The target is a bacterial type II toxin-antitoxin system toxin of the RelE/ParE family.

Target sequence: MDFEIEKKELIELYTTGKSKRLPPGIAYKFVDRIERIKASKTIDDLRNPPSMNFEKMQGHDNTFSIRLNQQYRLIFIVEFADKEMKTGKVYVKEIWDHGKKY

Starting nanobody, numbered sequentially along the chain: QVQLVESGGGLVQAGGSLRLSCAASGSIFGPALSGWYRQAPGKQRELVATITRSGYADYADSVKGRFTISRDNAKNTVYLQMNSLKPEDTAVYYCRHAQKRDSKIYVYWGQGTQVTVSS

Predicted starting complex, target first:
């Protein structure tokens, strides 16, 4: 699926591996998760591996999360292109630590 | 305009070593984040290692202690030293560079080099 990253800090993390507020080891996980999103054909492909803990976020339209590590989650929105809500464009929004946004 | 060329793959016996190289050509201003991926037949492509411009490296759990990523910024080249190779390491290995230009993200992939580990 196609993706977009709007936050400058996340673009910096994706392209350089550095962040002012996130630990340096997070870059590996972030890049891995973005490449998995790129390679997925449908949103359901993100349920594997189960260790990513793919979840729909309750109370938010078309908002999902996957685990980066034990502490951080990647938050993204999907603009679905189909009636069955299987495929679309992914908008990478934030990295969260127990509700704290980055 | 940017080309990545992997080399150093081949056939090796289990327990052996290989050193992969990824040379960048063109107008790359030293890649900021570089990595190695691999794809075995019938499997999804997986991230193996990453390295920042300053040399901070990270690895997949399956290769920690056996593989070492390094870079030579003067040569625009990234290396993967693979020791204690196992048949499970058999895959096509790809290098990847990422950079930002004009508010866009550009990702460059090499064509891949085959690594085959026989038991």
């Amino acid at each position: 699926m196609d993706f977009e990253i709007e936050k400058k800090e996340l673009i910096e993390l994706y392209t350089t591996g550095k962040s002012k507020r996130l630990p340096p080891g997070i870059a590996y996980k972030f890049v891995d998760r973005i490449e998995r999103i790129k390679a997925s054909k449908t949103i359901d492909d993100l349920r594997n591996p189960p260790s990513m803990n793919f979840e729909k976020m309750q109370g938010h339209d078309n908002t999902f999360s996957i685990r980066l590590n034990q502490q951080y989650r990647l938050i993204f929105i999907v603009e679905f292109a189909d009636k069955e809500m299987k495929t679309g464009k992914v908008y990478v929004k934030e990295i969260w630590d127990h509700g704290k946004k980055y | 305009q940017v080309q990545l060329v992997e080399s150093g793959g081949g056939l090796v016996q289990a327990g052996g070593s290989l050193r992969l190289s990824c040379a960048a050509s063109g107008s790359i201003f030293g890649p900021a984040l570089s990595g190695w991926y691999r794809q075995a037949p019938g499997k999804q492509r997986e991230l193996v290692a990453t390295i920042t411009r300053s040399g901070y490296a990270d690895y997949a759990d399956s290769v920690k202690g056996r593989f070492t990523i390094s870079r030579d910024n003067a040569k625009n080249t990234v290396y993967l030293q693979m020791n204690s190779l196992k048949p499970e390491d058999t895959a096509v290995y790809y290098c990847r560079h990422a950079q930002k230009r004009d508010s866009k993200i550009y990702v460059y992939w090499g064509q891949g080099t085959q690594v085959t580990v026989s038991s």

All structures here are computed rather than measured, so read every effect on binding as a prediction.

## Trial 1: L33F, T50I, Y56W, R96Q

The binder's Leu33 forms a backbone-to-backbone hydrogen bond with target Thr15 and rests against Thr16 and Gly17. Binder Thr50 meets target Tyr28, Tyr56 covers Pro24 and Gly25, and Arg96 has a hydrogen bond to Tyr14 and a salt bridge to Glu35. After these four mutations, how well does the nanobody bind?

Result: Probably far less well than before.

The variant cannot be placed reliably on the target, and no single mutation can be blamed. The starting design remains the incumbent, the best so far.

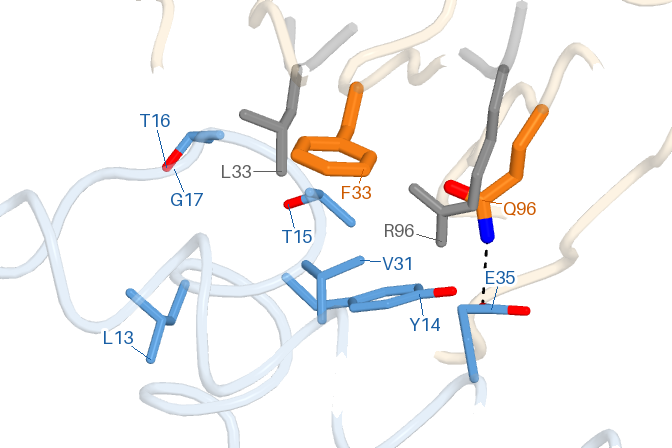
L33F and R96Q near target Tyr14, Thr15 and Glu35, with old side chains in gray, new ones in orange and target residues in blue. The close-ups each come from a single predicted structure, whose polar contacts are dashed; a bond that most other predictions lack is treated as absent in the text.

## Trial 2: Y59F

Binder Tyr59, in CDR2, only grazes target Tyr28. Does the Y59F variant bind more tightly than the incumbent?

Result: No, predicted binding is essentially unchanged, and the incumbent stays.

Phenylalanine makes the same glancing contact, so the hydroxyl appears to contribute little.

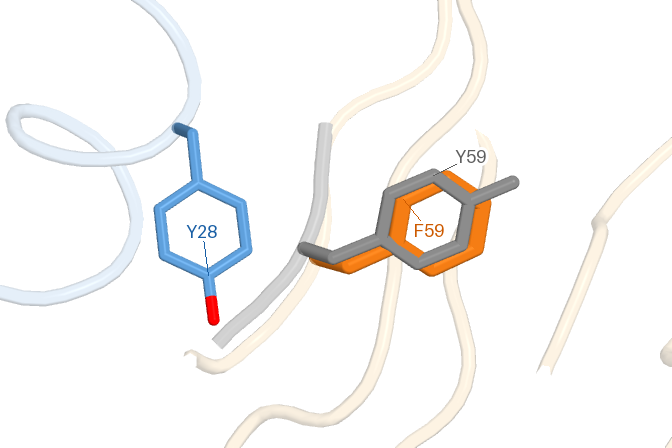
Y59F beside target Tyr28.

## Trial 3: R96F

Binder Arg96, in CDR3, links target Tyr14 and Glu35. Does R96F reduce the binder's hold?

Result: Yes, the predicted hold is greatly reduced, and the mutation is dropped.

No dependable binding arrangement emerges. Phenylalanine offers neither a charge for the glutamate nor a hydrogen-bond donor for the tyrosine, which likely explains the loss.

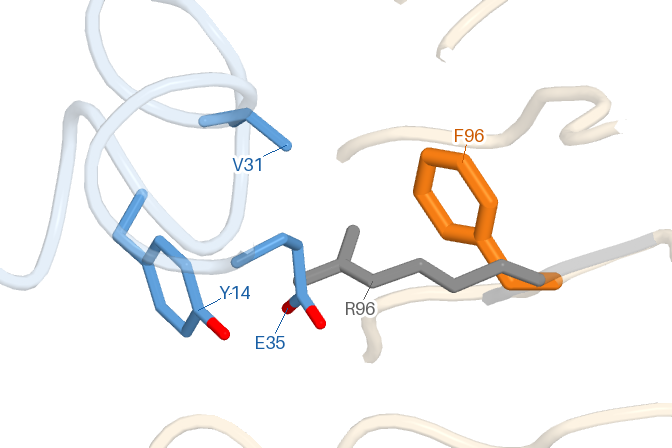
R96F laid onto the earlier design's pose, with target Tyr14, Val31 and Glu35.

## Trial 4: S54D

Binder Ser54, in CDR2, brushes target Lys18. How well does the nanobody bind after S54D?

Result: Probably better than before, and this becomes the incumbent.

Asp54 forms a salt bridge with Lys18. Turning a faint neutral contact into a pair of opposite charges is a plausible source of the gain.

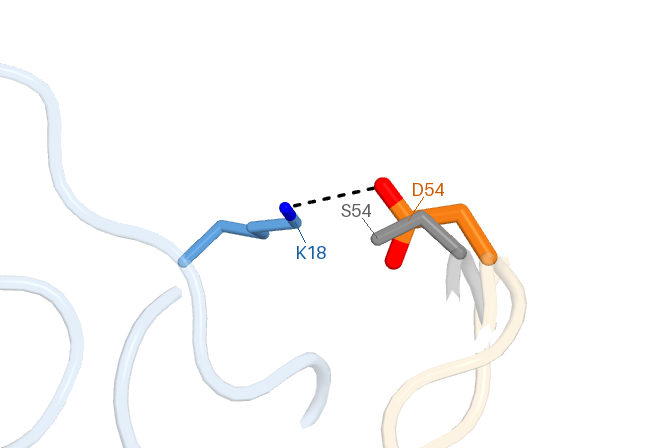
S54D beside target Lys18.

## Trial 5: D54M

Binder Asp54 now pairs with target Lys18. Is binding tighter with D54M?

Result: No; predicted binding is far weaker, so Asp54 stays.

The complex becomes uncertain. Methionine cannot form the salt bridge, but neither could serine, which was tolerated. A longer, hydrophobic side chain may simply suit this spot poorly.

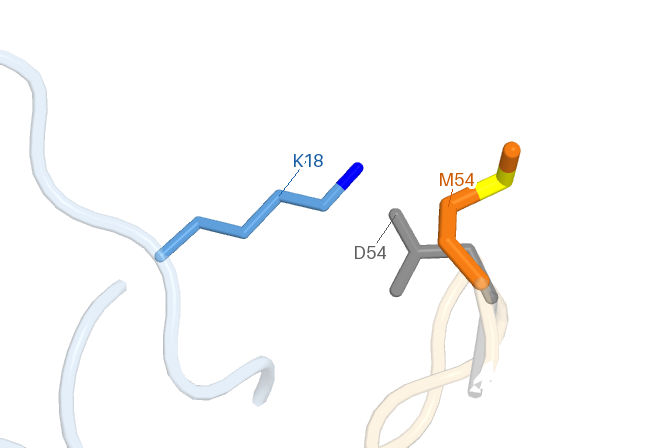
D54M beside target Lys18.

## Trial 6: T52K

Binder Thr52, in CDR2, sits against target Gly17. Does T52K loosen the hold?

Result: No, the modelled hold becomes firmer, and the variant takes over as incumbent.

Lys52 keeps that contact and hydrogen-bonds to the backbone of target Gly17 and Pro24. Its length probably lets it reach carbonyl oxygens that threonine cannot. The salt bridge from binder Asp54 to target Lys18 disappears, so that pair seems dispensable here.

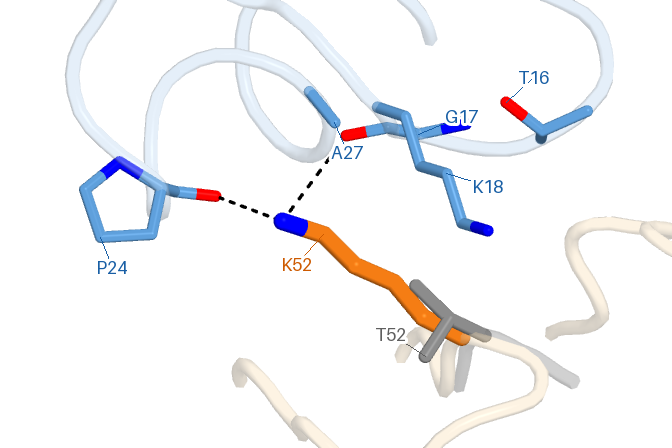
T52K with target Gly17, Lys18 and Pro24.

## Trial 7: L33F

Binder Leu33, in CDR1, lies against target Thr16 and Gly17 while its backbone bonds to Thr15. With L33F alone, how well does the nanobody bind?

Result: Probably far less well, and the incumbent keeps its leucine.

The variant finds no convincing position on the target. A backbone hydrogen bond needs the two chains closely aligned, and a bulkier, rigid ring may disturb that fit.

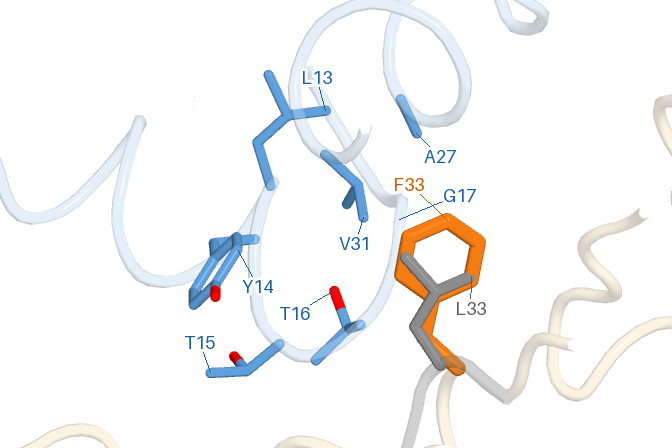
L33F with target Thr15, Thr16, Gly17, Ala27 and Val31.

## Trial 8: P31N

Binder Pro31, in CDR1, leans on target Thr16. Does the P31N variant bind more tightly than the incumbent?

Result: Yes, it is predicted to bind more tightly, and it is carried forward.

Asn31 only skims target Thr15 and Thr16, so the contacts do not explain the gain. Removing proline's backbone constraint may let the loop settle more comfortably.

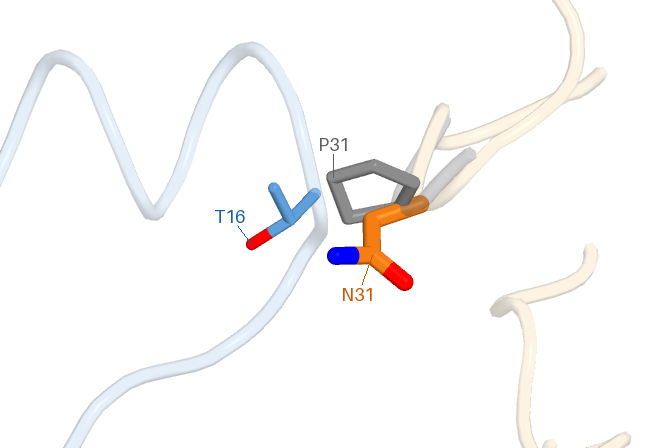
P31N beside target Thr16.

## Trial 9: A32G

In the incumbent, binder Ala32 has just a light contact with target Thr15. Does A32G reduce the hold?

Result: Yes, the predicted hold is reduced, and the incumbent stands.

Gly32 lightly touches target Thr15 and Thr16, which offers no clear explanation. Glycine's extra flexibility could make the loop costlier to order.

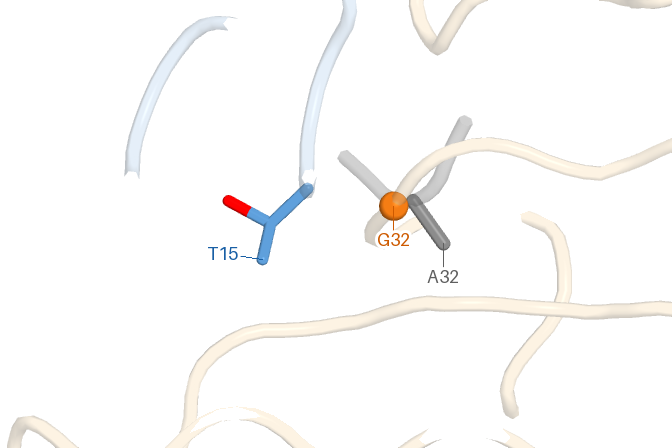
A32G beside target Thr15.

## Trial 10: L33F, Y56E, D58N, Y59F

Binder Leu33 adjoins target Thr15 to Gly17, and Tyr56 covers target Pro24 and Gly25. Binder Asp58 rests on target Tyr28, which Tyr59 grazes. How well does the nanobody bind with all four replaced?

Result: Probably far less well, and none of the mutations is kept.

Phe33 touches target Thr15, Thr16, Gly17, Ala27 and Val31, but the backbone hydrogen bond is gone. Glu56 scarcely reaches Pro24 and Gly25, and binder Lys52 loses its bond to Pro24. Asn58 and Phe59 keep the old contacts. L33F was damaging alone and may be enough to explain this, despite its extra neighbors.

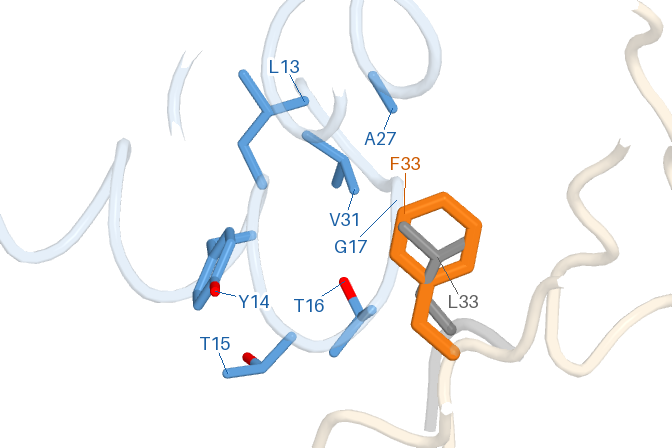
L33F with target Thr15, Thr16, Gly17, Ala27 and Val31.

## Trial 11: L33W, T50S, Y59K, R96K

Binder Leu33 is bonded to the backbone of target Thr15, Thr50 and Tyr59 face target Tyr28, and Arg96 engages target Tyr14 and Glu35. Does this variant bind more tightly than the incumbent?

Result: No; computed binding is far weaker, and the incumbent is unchanged.

There is no trustworthy complex to inspect. Tryptophan is bulkier still than phenylalanine, and lysine keeps arginine's charge without its broad hydrogen-bonding group. Either could matter, but neither is tested alone.

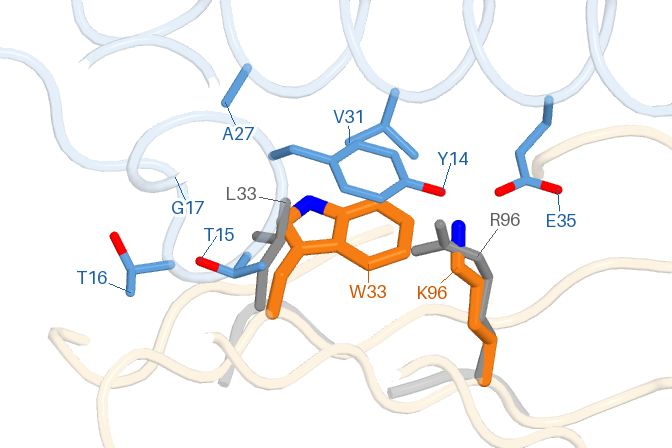
L33W and R96K laid onto the earlier design's pose, with target Tyr14, Thr15, Gly17 and Glu35.

## Trial 12: Y59F

Binder Tyr59 still just skirts target Tyr28. Does Y59F weaken the hold of the present incumbent?

Result: No, the predicted hold is about the same, and the mutation is not adopted.

Phe59 keeps the faint contact, and binder Ala98 now meets target Thr15 without evident benefit. Again the hydroxyl seems unimportant.

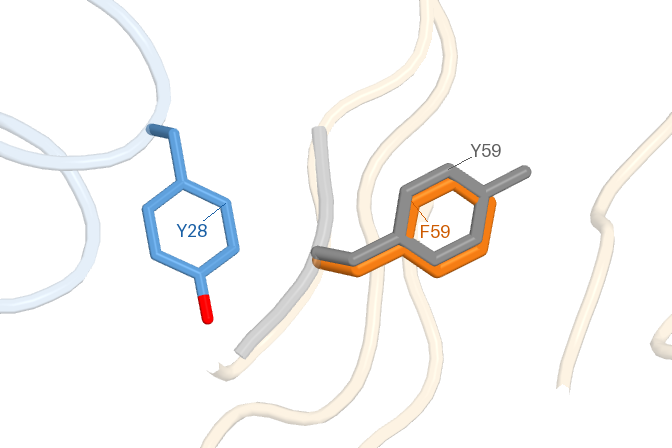
Y59F next to target Tyr28.

## Trial 13: I28D, A32G, Y59F, K100L

Binder Ile28 has no lasting contact with the target, Ala32 brushes target Thr15, and Tyr59 brushes target Tyr28. Binder Lys100, in CDR3, lies against target Ile11 and Thr15. After these mutations, how well does the nanobody bind?

Result: Probably better than before, and all four enter the incumbent.

Leu100 also lies against Ile11 and Thr15, while Asp28 makes no steady contact and Gly32 and Phe59 touch only lightly. Binder Tyr56 gains a hydrogen bond to the backbone of target Gly25, Ala98 meets target Thr15, and Ile105 loses target Ile5.

Leucine is a natural partner for the hydrophobic Ile11, but K100L is not isolated, so the credit belongs to the set. A32G, unfavorable alone, is either offset or tolerated in this company.

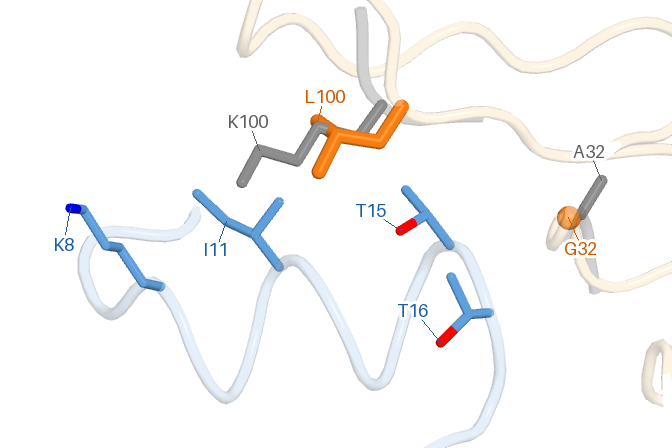
K100L and A32G with target Lys8, Ile11, Thr15 and Thr16.

## Trial 14: K52T, Y56D, D58N, F59Y

Binder Lys52 bonds to the backbone of target Gly17 and Pro24, and Tyr56 covers Pro24 and Gly25 while bonding to the latter. Binder Asp58 and Phe59 face target Tyr28. Is binding tighter with these four mutations?

Result: No; it is predicted to be far weaker, and the variant is set aside.

Thr52 touches target Gly17 and Lys18 without the hydrogen bonds. Asp56 leaves Pro24 and Gly25 for a salt bridge with Lys18, as binder Asp54 regains its own. Positions 58 and 59 keep their contacts, while Ala98 loses target Thr15. The new charge pairs apparently cannot make up for the lost backbone bonds and ring contact.

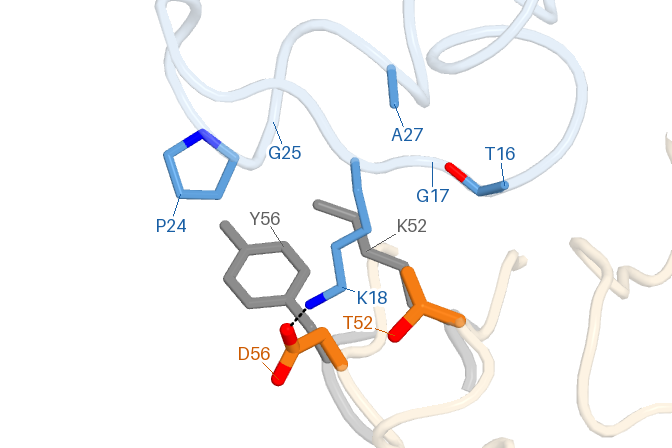
K52T and Y56D with target Gly17, Lys18, Pro24 and Gly25.

## Trial 15: S103G

Binder Ser103, in CDR3, makes no consistent contact with the target. Does S103G reduce the hold?

Result: No, the modelled hold is essentially unaffected, and the incumbent stays.

Gly103 also stays clear of the target, so there is probably little to gain or lose here.

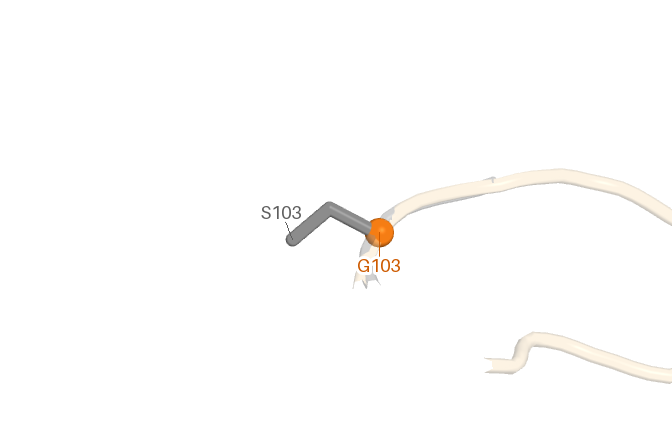
S103G, with no target residue close enough to be drawn.

## Trial 16: L33N, Y56V, F59I, R96H

Binder Leu33 holds target Thr15 and Thr16, Tyr56 holds Pro24 and Gly25, Phe59 skims Tyr28, and Arg96 joins Tyr14 to Glu35. How well does the nanobody bind after these substitutions?

Result: Probably far less well, and the incumbent remains.

The variant's placement is unreliable. Asparagine is polar where leucine was hydrophobic, valine lacks tyrosine's ring and hydroxyl, and histidine is shorter than arginine and usually neutral. Their separate effects cannot be told apart.

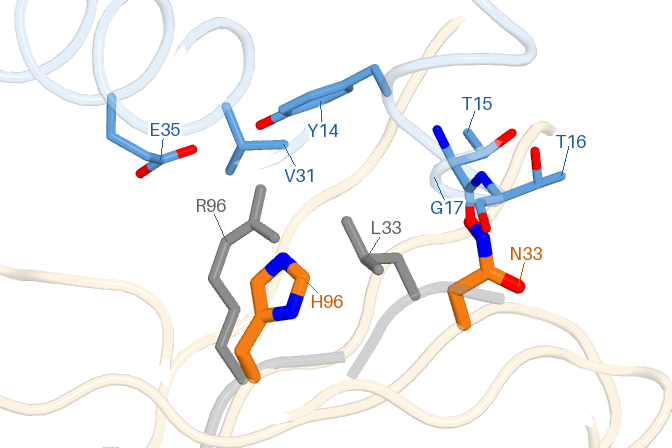
L33N and R96H with target Tyr14, Thr15, Thr16 and Glu35.

## Trial 17: Y56D, D58N, F59Y, S103G

Binder Tyr56 lies over target Pro24 and Gly25, Asp58 and Phe59 face target Tyr28, and Ser103 is away from the interface. Does this variant bind more tightly than the incumbent?

Result: No; expected binding is far weaker, and nothing is carried forward.

Asp56 has no stable contact, while the other three positions behave as before. Binder Thr50 loses target Tyr28, Lys52 loses its bond to Pro24, and Ala98 loses Thr15. Since changes at 59 and 103 were neutral alone, suspicion falls on Y56D, though D58N cannot be excluded.

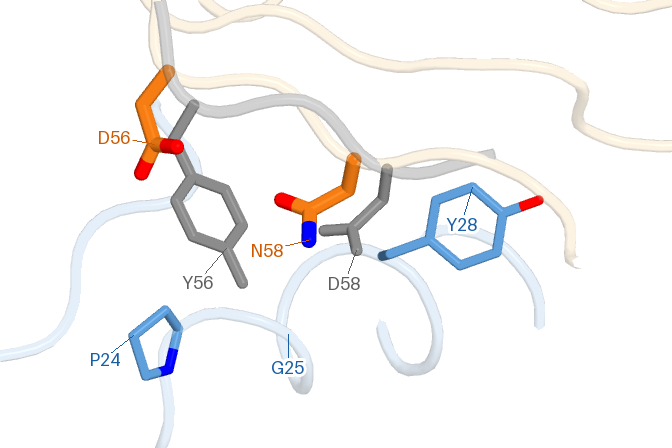
D58N and Y56D with target Pro24, Gly25 and Tyr28.

## Trial 18: G32I, Y56D, D58E, R96N

Binder Gly32 grazes target Thr15 and Thr16, Tyr56 covers Pro24 and Gly25, Asp58 meets Tyr28, and Arg96 engages Tyr14 and Glu35. Do these mutations reduce the hold?

Result: Yes, the predicted hold is greatly reduced, and the incumbent stands.

No credible arrangement is found. Losing both the ring at 56 and the positive charge at 96 is a plausible cause, although the other mutations may contribute.

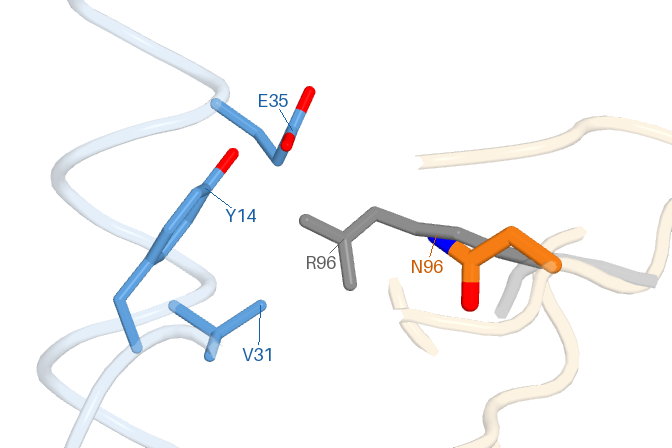
R96N laid onto the earlier design's pose, with target Tyr14, Val31 and Glu35.

## What the target wants

The best design is the incumbent from trial 13, carrying I28D, P31N, A32G, T52K, S54D, Y59F and K100L. It is predicted to bind far better than the start, with a confidently modelled interface.

Final sequence: QVQLVESGGGLVQAGGSLRLSCAASGSDFGNGLSGWYRQAPGKQRELVATIKRDGYADFADSVKGRFTISRDNAKNTVYLQMNSLKPEDTAVYYCRHAQLRDSKIYVYWGQGTQVTVSS

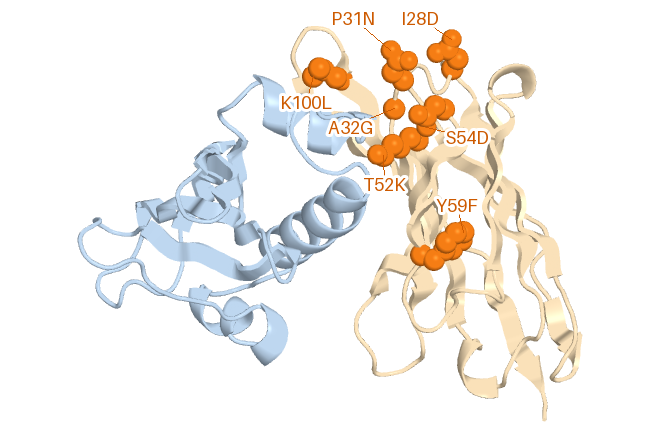
The whole final complex, with the target in pale blue, the binder in pale orange and side chains that differ from the start as orange spheres.

The predictions favor keeping binder Arg96 between target Tyr14 and Glu35, and Leu33 with its backbone bonded to target Thr15. Phenylalanine alone at either position is very costly, and every combination that alters them fares badly. In CDR2 they favor a long hydrogen-bond donor, Lys52, for the backbone of target Gly17 and Pro24. They also favor Tyr56 over Pro24 and Gly25, though that position is only ever changed alongside others.

The favored design covers target Ile11, Tyr14 and Thr15 with hydrophobic CDR3 side chains: Ala98, Leu100, Ile105 and Val107. It surrounds target Tyr28 with binder Leu47, Thr50, Asp58 and Ala60, and sets framework Tyr37 against target Glu35. None of these positions is tested individually.

At the edges, the predictions prefer asparagine to proline at binder position 31 and aspartate at 54, and they tolerate Y59F and S103G. They argue against methionine at 54, glycine at 32 as a lone change, and giving up backbone hydrogen bonds and aromatic contact in exchange for salt bridges to target Lys18.